The binder, a nanobody, covered a helix and the neighboring strands and loops of a DUF306 domain-containing protein from Bacteroidales. This surface combined exposed hydrophobic side chains with several charged ones. All structures and binding effects described here were computed, not measured.

Target sequence: MKQILFFCLAVLGAVSCKSAKENLPLTGVNWVAESLNGKELKMKNSNQQVSITFEKAGKKVAGQAGCNRFFGTYATEEDKLTFSQMGATKMACPNMDIEVTFFKMLDETNRFVIKNDKLSLKNDGNVIAVFKAEKIEKKK

Starting nanobody: QLQLVESGGGLVQAGGSLRLSCTASGSTRTMGWFRQGPGKEREFVAVIYFGIGLTLYVDSVKGRFTISRDNAKNTLYLQMNSLKSEDTAVYYCAADARSVVTFEYWGKGTRVTVSS

Numbering runs sequentially along each chain and follows no antibody scheme. Each variant carried swaps in the parent sequence, the best binder up to that point, and was compared with it. The parent changed only where stated.

## Leu54Trp

Binder Leu54 rested against target Met86, Gly87 and Phe103. The Leu54Trp variant was predicted to bind less avidly than the parent sequence. It could not be placed reliably, possibly because the indole was too bulky for this site.

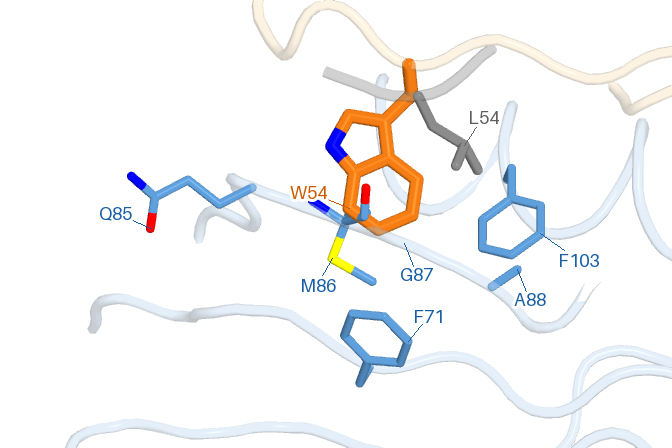
Leu54Trp overlaid on the parent pose (old side chain gray, new orange), with target Phe71, Gln85 to Ala88 and Phe103 in blue. Throughout, dashed lines are the polar contacts of just the one model drawn; the discussion ignores those that don't recur across predictions.

## Thr30Arg/Ile52Gln

Binder Thr30 hydrogen-bonded to target Asp107, while Ile52 nestled among target Phe83, Met86, Phe103, Leu106 and Asp107. Thr30Arg/Ile52Gln was modelled as affinity-lowering. No dependable complex emerged. A polar amide probably suited the hydrophobic pocket poorly, although arginine may also have contributed.

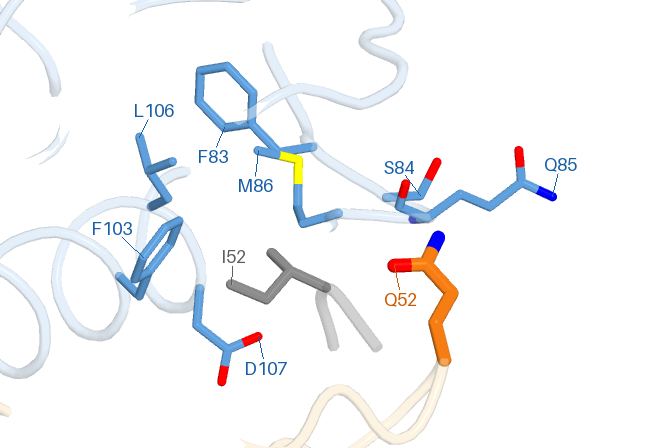
Ile52Gln overlaid on the parent pose, near target Phe83, Met86 and Phe103.

## Val100Gly

Binder Val100 lay against Asn37 in a target loop. For Val100Gly, binding was expected to rise sharply, and this variant became the parent sequence. The glycine backbone hydrogen-bonded to target Glu108, suggesting that removing the branched side chain let the binder loop settle against the helix.

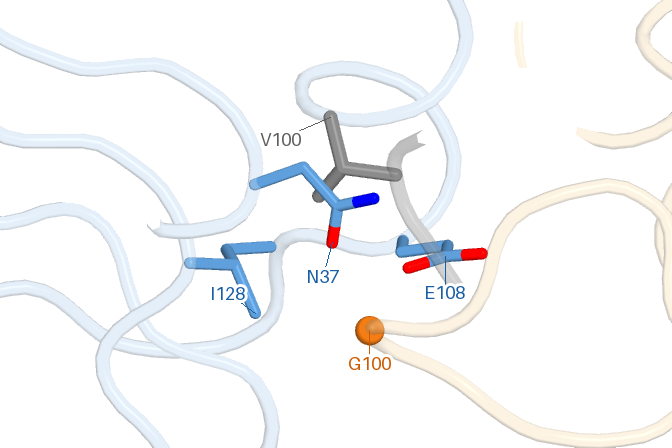
Val100Gly, with the earlier binder overlaid on the new pose, near target Asn37, Glu108 and Ile128.

## Leu56Val/Gly100Asn

Binder Leu56 contacted target Glu99, Val100 and Phe103, and Gly100 bonded to target Glu108. The Leu56Val/Gly100Asn variant was predicted to bind far less avidly than its parent. Its placement was uncertain. Valine may have been too short to reach the helix, but this pair did not separate the swaps.

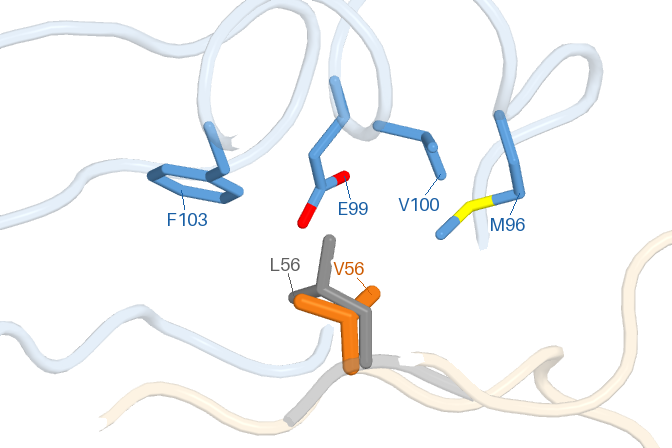
Leu56Val beside target Met96, Glu99, Val100 and Phe103.

## Gly51Ser/Phe103Trp

The backbone of binder Gly51 bonded to target Asp107, and binder Phe103 grazed target Val100 and Lys104. Gly51Ser/Phe103Trp was modelled as affinity-enhancing and was carried forward. Serine added hydrogen bonds to Asp107, and the larger tryptophan leaned on target Val100; either could account for the gain. Elsewhere, binder Thr102 gained a bond to target Asn37, while binder Arg29 lost one to the Asp107 backbone.

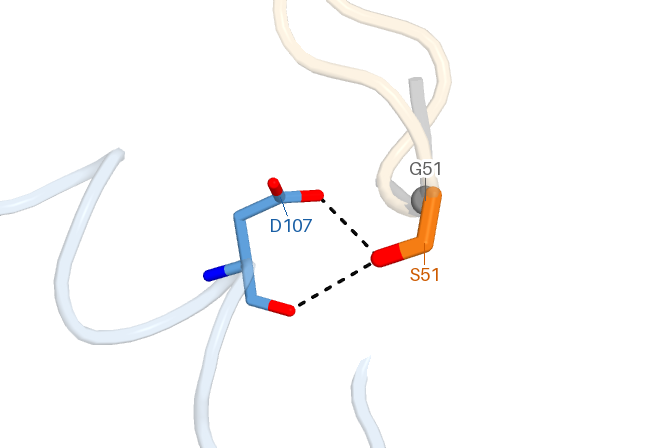
Gly51Ser beside target Asp107.

## Leu54Asp

Binder Leu54 still covered target Met86, Gly87 and Phe103. For Leu54Asp, binding was expected to fall steeply. No reliable arrangement was found, plausibly because burying a carboxylate against nonpolar groups strips away its water without supplying a partner.

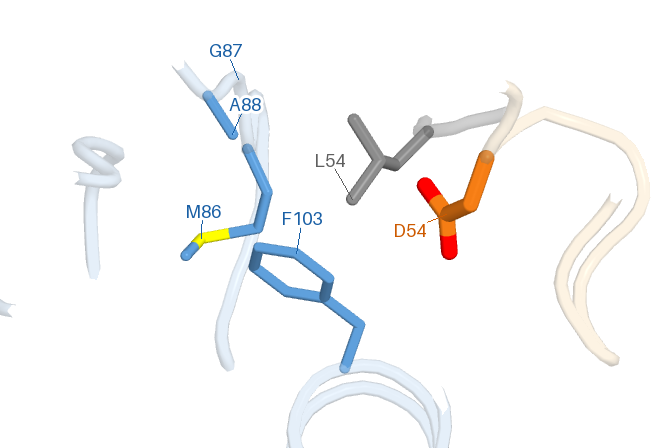
Leu54Asp beside target Met86, Gly87, Ala88 and Phe103.

## Phe50Ser/Gly100Asn

Through their backbones, binder Phe50 bonded to target Asp107, and Gly100 to target Asn37 and Glu108. The Phe50Ser/Gly100Asn variant was predicted to bind more avidly and became the parent sequence. Both new residues made only glancing contacts. Binder Ile52 gained packing against target Leu106, while Ser51 lost a bond to target Asp107. These shifts did not clearly explain the gain, but the result pointed to Leu56Val as the likelier liability in the earlier pair.

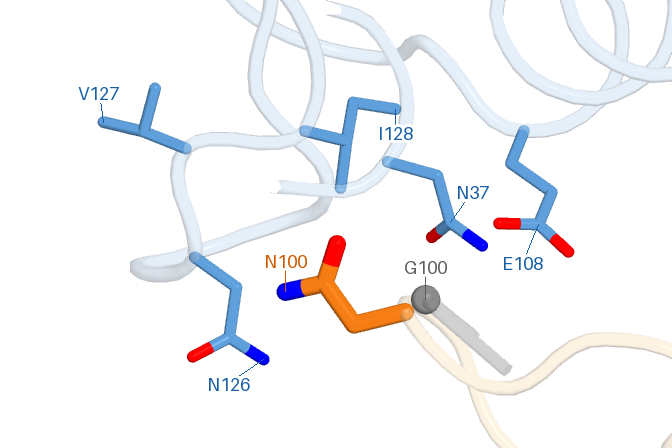
Gly100Asn near target Asn37, Glu108 and Asn126 to Ile128.

## Tyr49Leu

Binder Tyr49 lay across target Val100, Phe103, Lys104 and Asp107 and hydrogen-bonded to that valine's backbone. Tyr49Leu was modelled as affinity-lowering. Leucine lost both interactions with the valine while keeping the others, suggesting that tyrosine's reach and hydroxyl mattered.

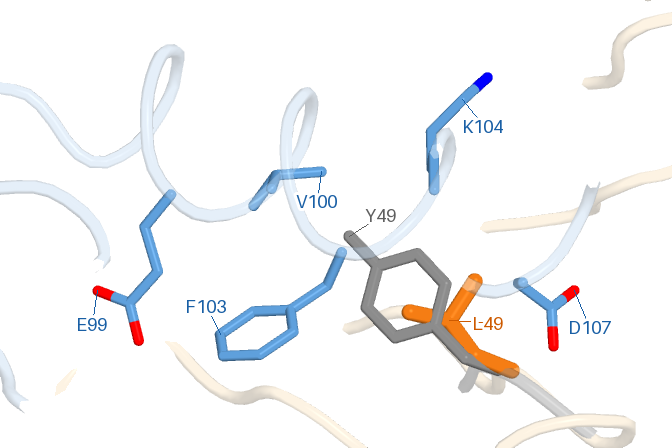
Tyr49Leu beside target Val100, Phe103, Lys104 and Asp107.

## Leu56His

Binder Leu56 sat against target Glu99, Val100 and Phe103. For Leu56His, binding was expected to fall substantially. Histidine gained a hydrogen bond to Glu99, but neither it nor binder Tyr49 retained packing against target Val100. An exposed polar bond apparently could not replace the hydrophobic fit.

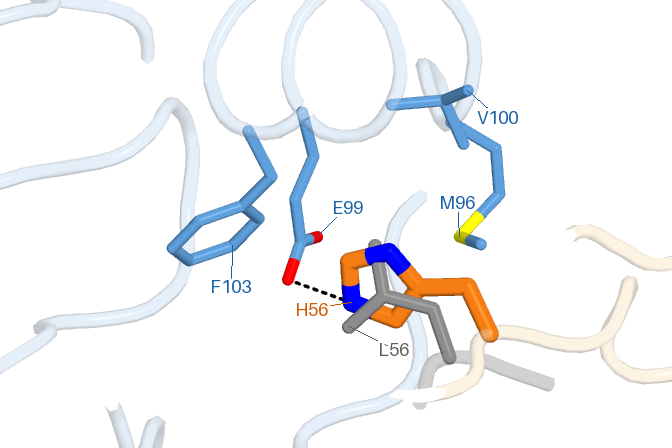
Leu56His beside target Met96, Glu99, Val100 and Phe103.

## Leu54Phe/Ser99Gly

Binder Leu54 touched target Met86, Gly87 and Phe103, and Ser99 touched target Asn123. The Leu54Phe/Ser99Gly variant was predicted to bind less avidly than its parent. Phenylalanine additionally reached target Ala88, but glycine only skimmed the surface, and binder Val101 and Thr102 lost their bonds to target Lys104 and Asn37. A looser loop or an oversized ring could have been responsible.

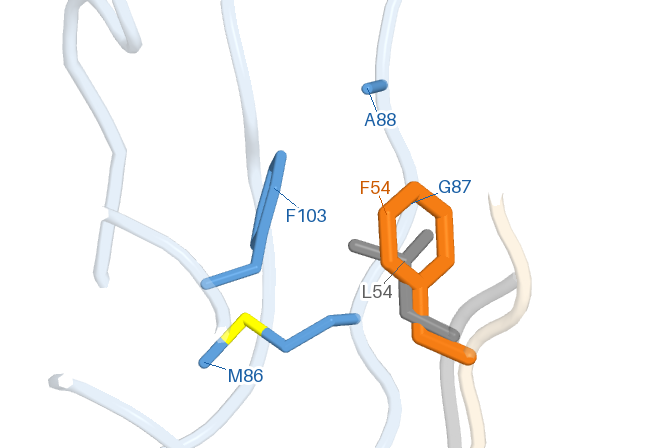
Leu54Phe beside target Met86, Gly87, Ala88 and Phe103.

## Tyr49Arg/Ser99Thr

Binder Tyr49 spanned the target helix from Val100 to Asp107, and Ser99 met target Asn123. Tyr49Arg/Ser99Thr was modelled as strongly affinity-lowering. The complex could not be predicted with confidence. Replacing an aromatic ring with a positive charge near target Lys104 was a plausible cause, though threonine's share remained unknown.

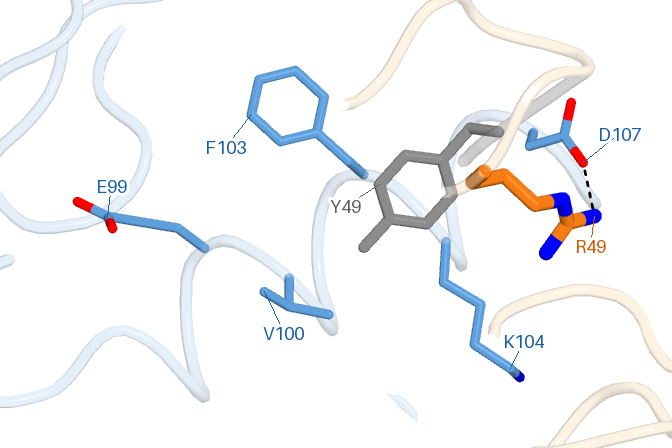
Tyr49Arg beside target Val100, Phe103, Lys104 and Asp107.

## Arg98Gln/Asn100Asp

Binder Arg98 brushed target Lys104 and Glu108, while Asn100 lightly touched target Asn37, Glu108 and Asn126 to Ile128. For Arg98Gln/Asn100Asp, binding was expected to fall. Glutamine grazed target Asn123 and the aspartate backbone bonded to Asn37, but binder Ser99 lost its packing and Val101 its hydrogen bond. Both swaps made the loop more negative, which may have been unfavorable near Glu108.

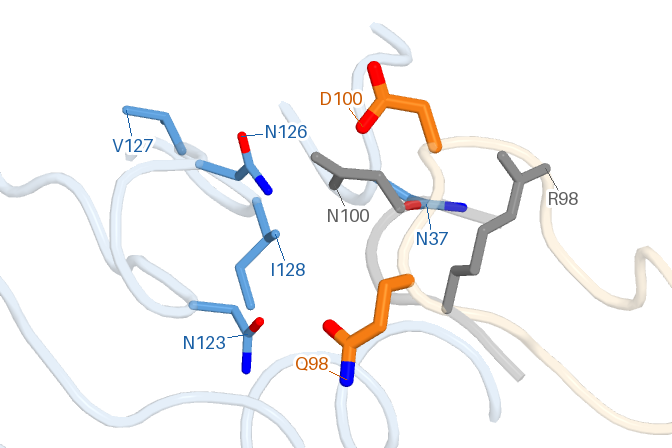
Arg98Gln/Asn100Asp near target Asn37, Asn123 and Asn126 to Ile128.

## Ile52Gln

Binder Ile52 filled the hydrophobic pocket, its backbone bonding to target Gln85, Met86 and Asp107. The Ile52Gln variant was predicted to bind far less avidly than its parent. Glutamine kept only marginal contacts and none of those bonds. Isolated here, the swap suggested that nonpolar packing also held the backbone in position.

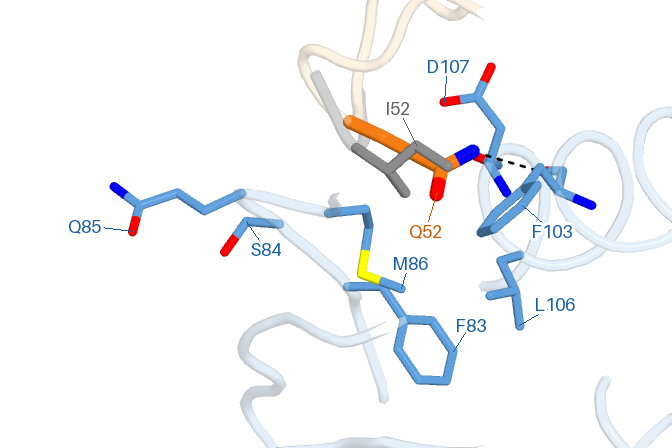
Ile52Gln near target Phe83 to Met86, Phe103, Leu106 and Asp107.

## Tyr49His/Trp103Pro

Binder Tyr49 packed along the target helix and bonded to its backbone, whereas binder Trp103 now only grazed target Val100. Tyr49His/Trp103Pro was modelled as strongly affinity-lowering. No trustworthy placement resulted. Histidine may have lacked tyrosine's reach, and proline may have distorted the binder loop.

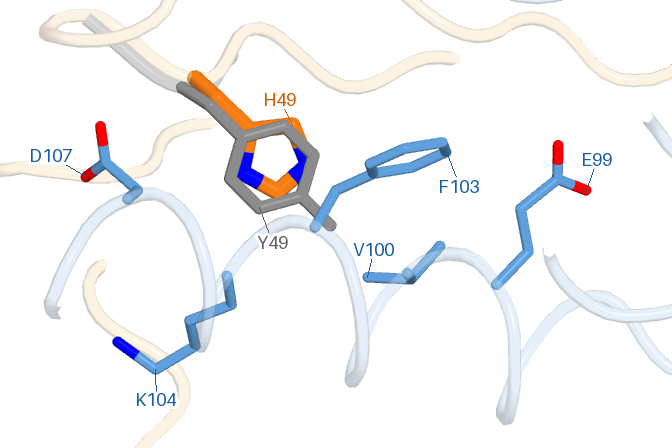
Tyr49His beside target Val100, Phe103, Lys104 and Asp107.

## Arg98Asn

Binder Arg98 made only light contact with target Lys104 and Glu108. For Arg98Asn, binding was expected to fall. Asparagine found no lasting partner, and the binder's Ser99 packing and Val101 hydrogen bond disappeared. Arginine may have supported the loop's shape or offset nearby negative charge.

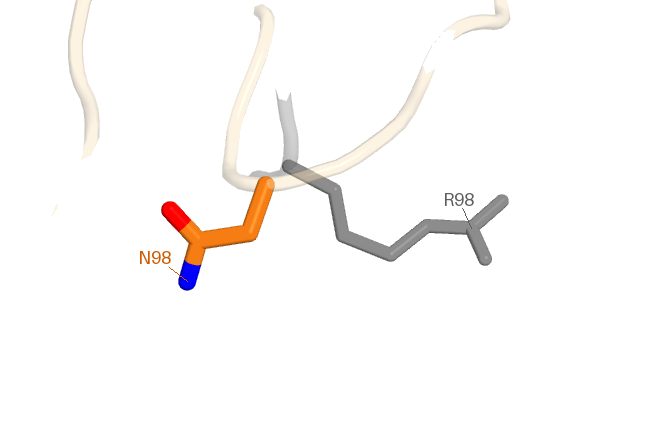
Arg98Asn, with no target residue close enough to be drawn.

## Ile52Val/Asn100Tyr

Binder Ile52 occupied the pocket beside target Phe103, and Asn100 skimmed target Asn37, Glu108 and Asn126 to Ile128. The Ile52Val/Asn100Tyr variant was predicted to bind far less avidly than its parent. Valine kept the backbone bonds but lost Phe103. Tyrosine packed against target Asn123, Asn126 and Ile128 and bonded to Asn126, while binder Ser99 lost its packing. An underfilled pocket or a crowded loop could have outweighed the added contacts.

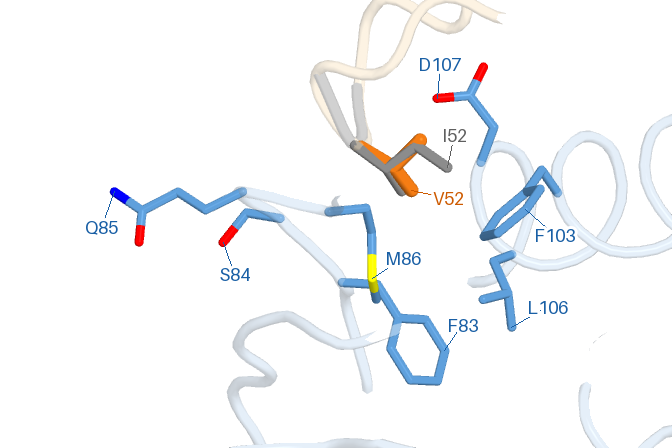
Ile52Val among target Phe83, Met86, Phe103, Leu106 and Asp107.

## Asp96Glu/Arg98Lys

Binder Asp96 formed a salt bridge with target Lys104 near the like-charged Glu108, and binder Arg98 brushed both. Asp96Glu/Arg98Lys was modelled as affinity-lowering. Glutamate kept the bridge, but lysine made no persistent contact and binder Val101 lost its bond to Lys104. Because charge was conserved, side-chain geometry probably mattered.

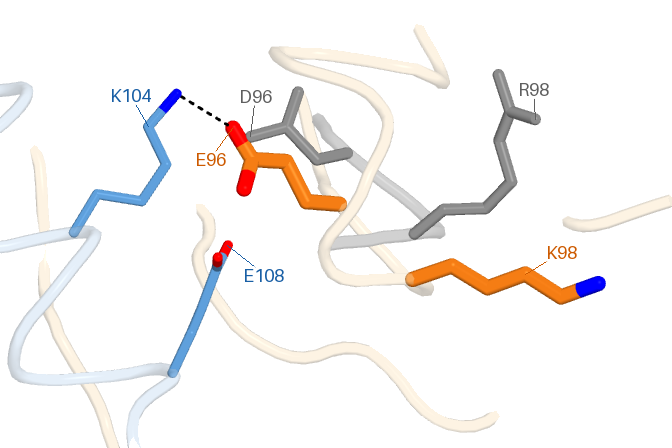
Asp96Glu/Arg98Lys beside target Lys104 and Glu108.

## Final design and target preferences

The best variant carried Phe50Ser/Gly51Ser/Val100Asn/Phe103Trp. It had a confidently modelled interface and was predicted to bind far better than the starting nanobody.

Final sequence: QLQLVESGGGLVQAGGSLRLSCTASGSTRTMGWFRQGPGKEREFVAVIYSSIGLTLYVDSVKGRFTISRDNAKNTLYLQMNSLKSEDTAVYYCAADARSNVTWEYWGKGTRVTVSS

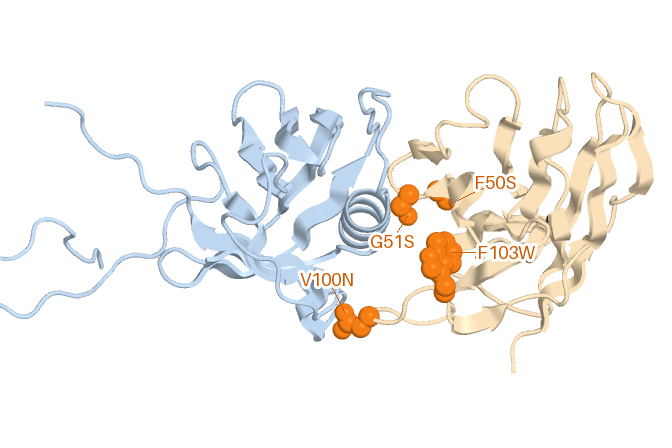
The final complex, with the target pale blue, the binder pale orange and side chains that differ from the start as orange spheres.

The predictions favored a closely fitted hydrophobic core around target Phe103. On the binder, this meant isoleucine at 52 to fill the pocket, leucines at 54 and 56, and tyrosine at 49 to combine packing with a hydrogen bond. Every variant that changed these residues fared worse, arguing against added polarity, charge or altered size there.

Around that core, the predictions favored serines at binder positions 50 and 51 and tryptophan at 103, although each arrived with another swap. Binder position 100 suited glycine or, alongside Ser50, asparagine better than valine. The predictions also favored keeping binder Asp96 opposite target Lys104, with Arg98 and Ser99 nearby, and avoiding swaps that added peripheral contacts at the expense of core packing or the loop's hydrogen bonds.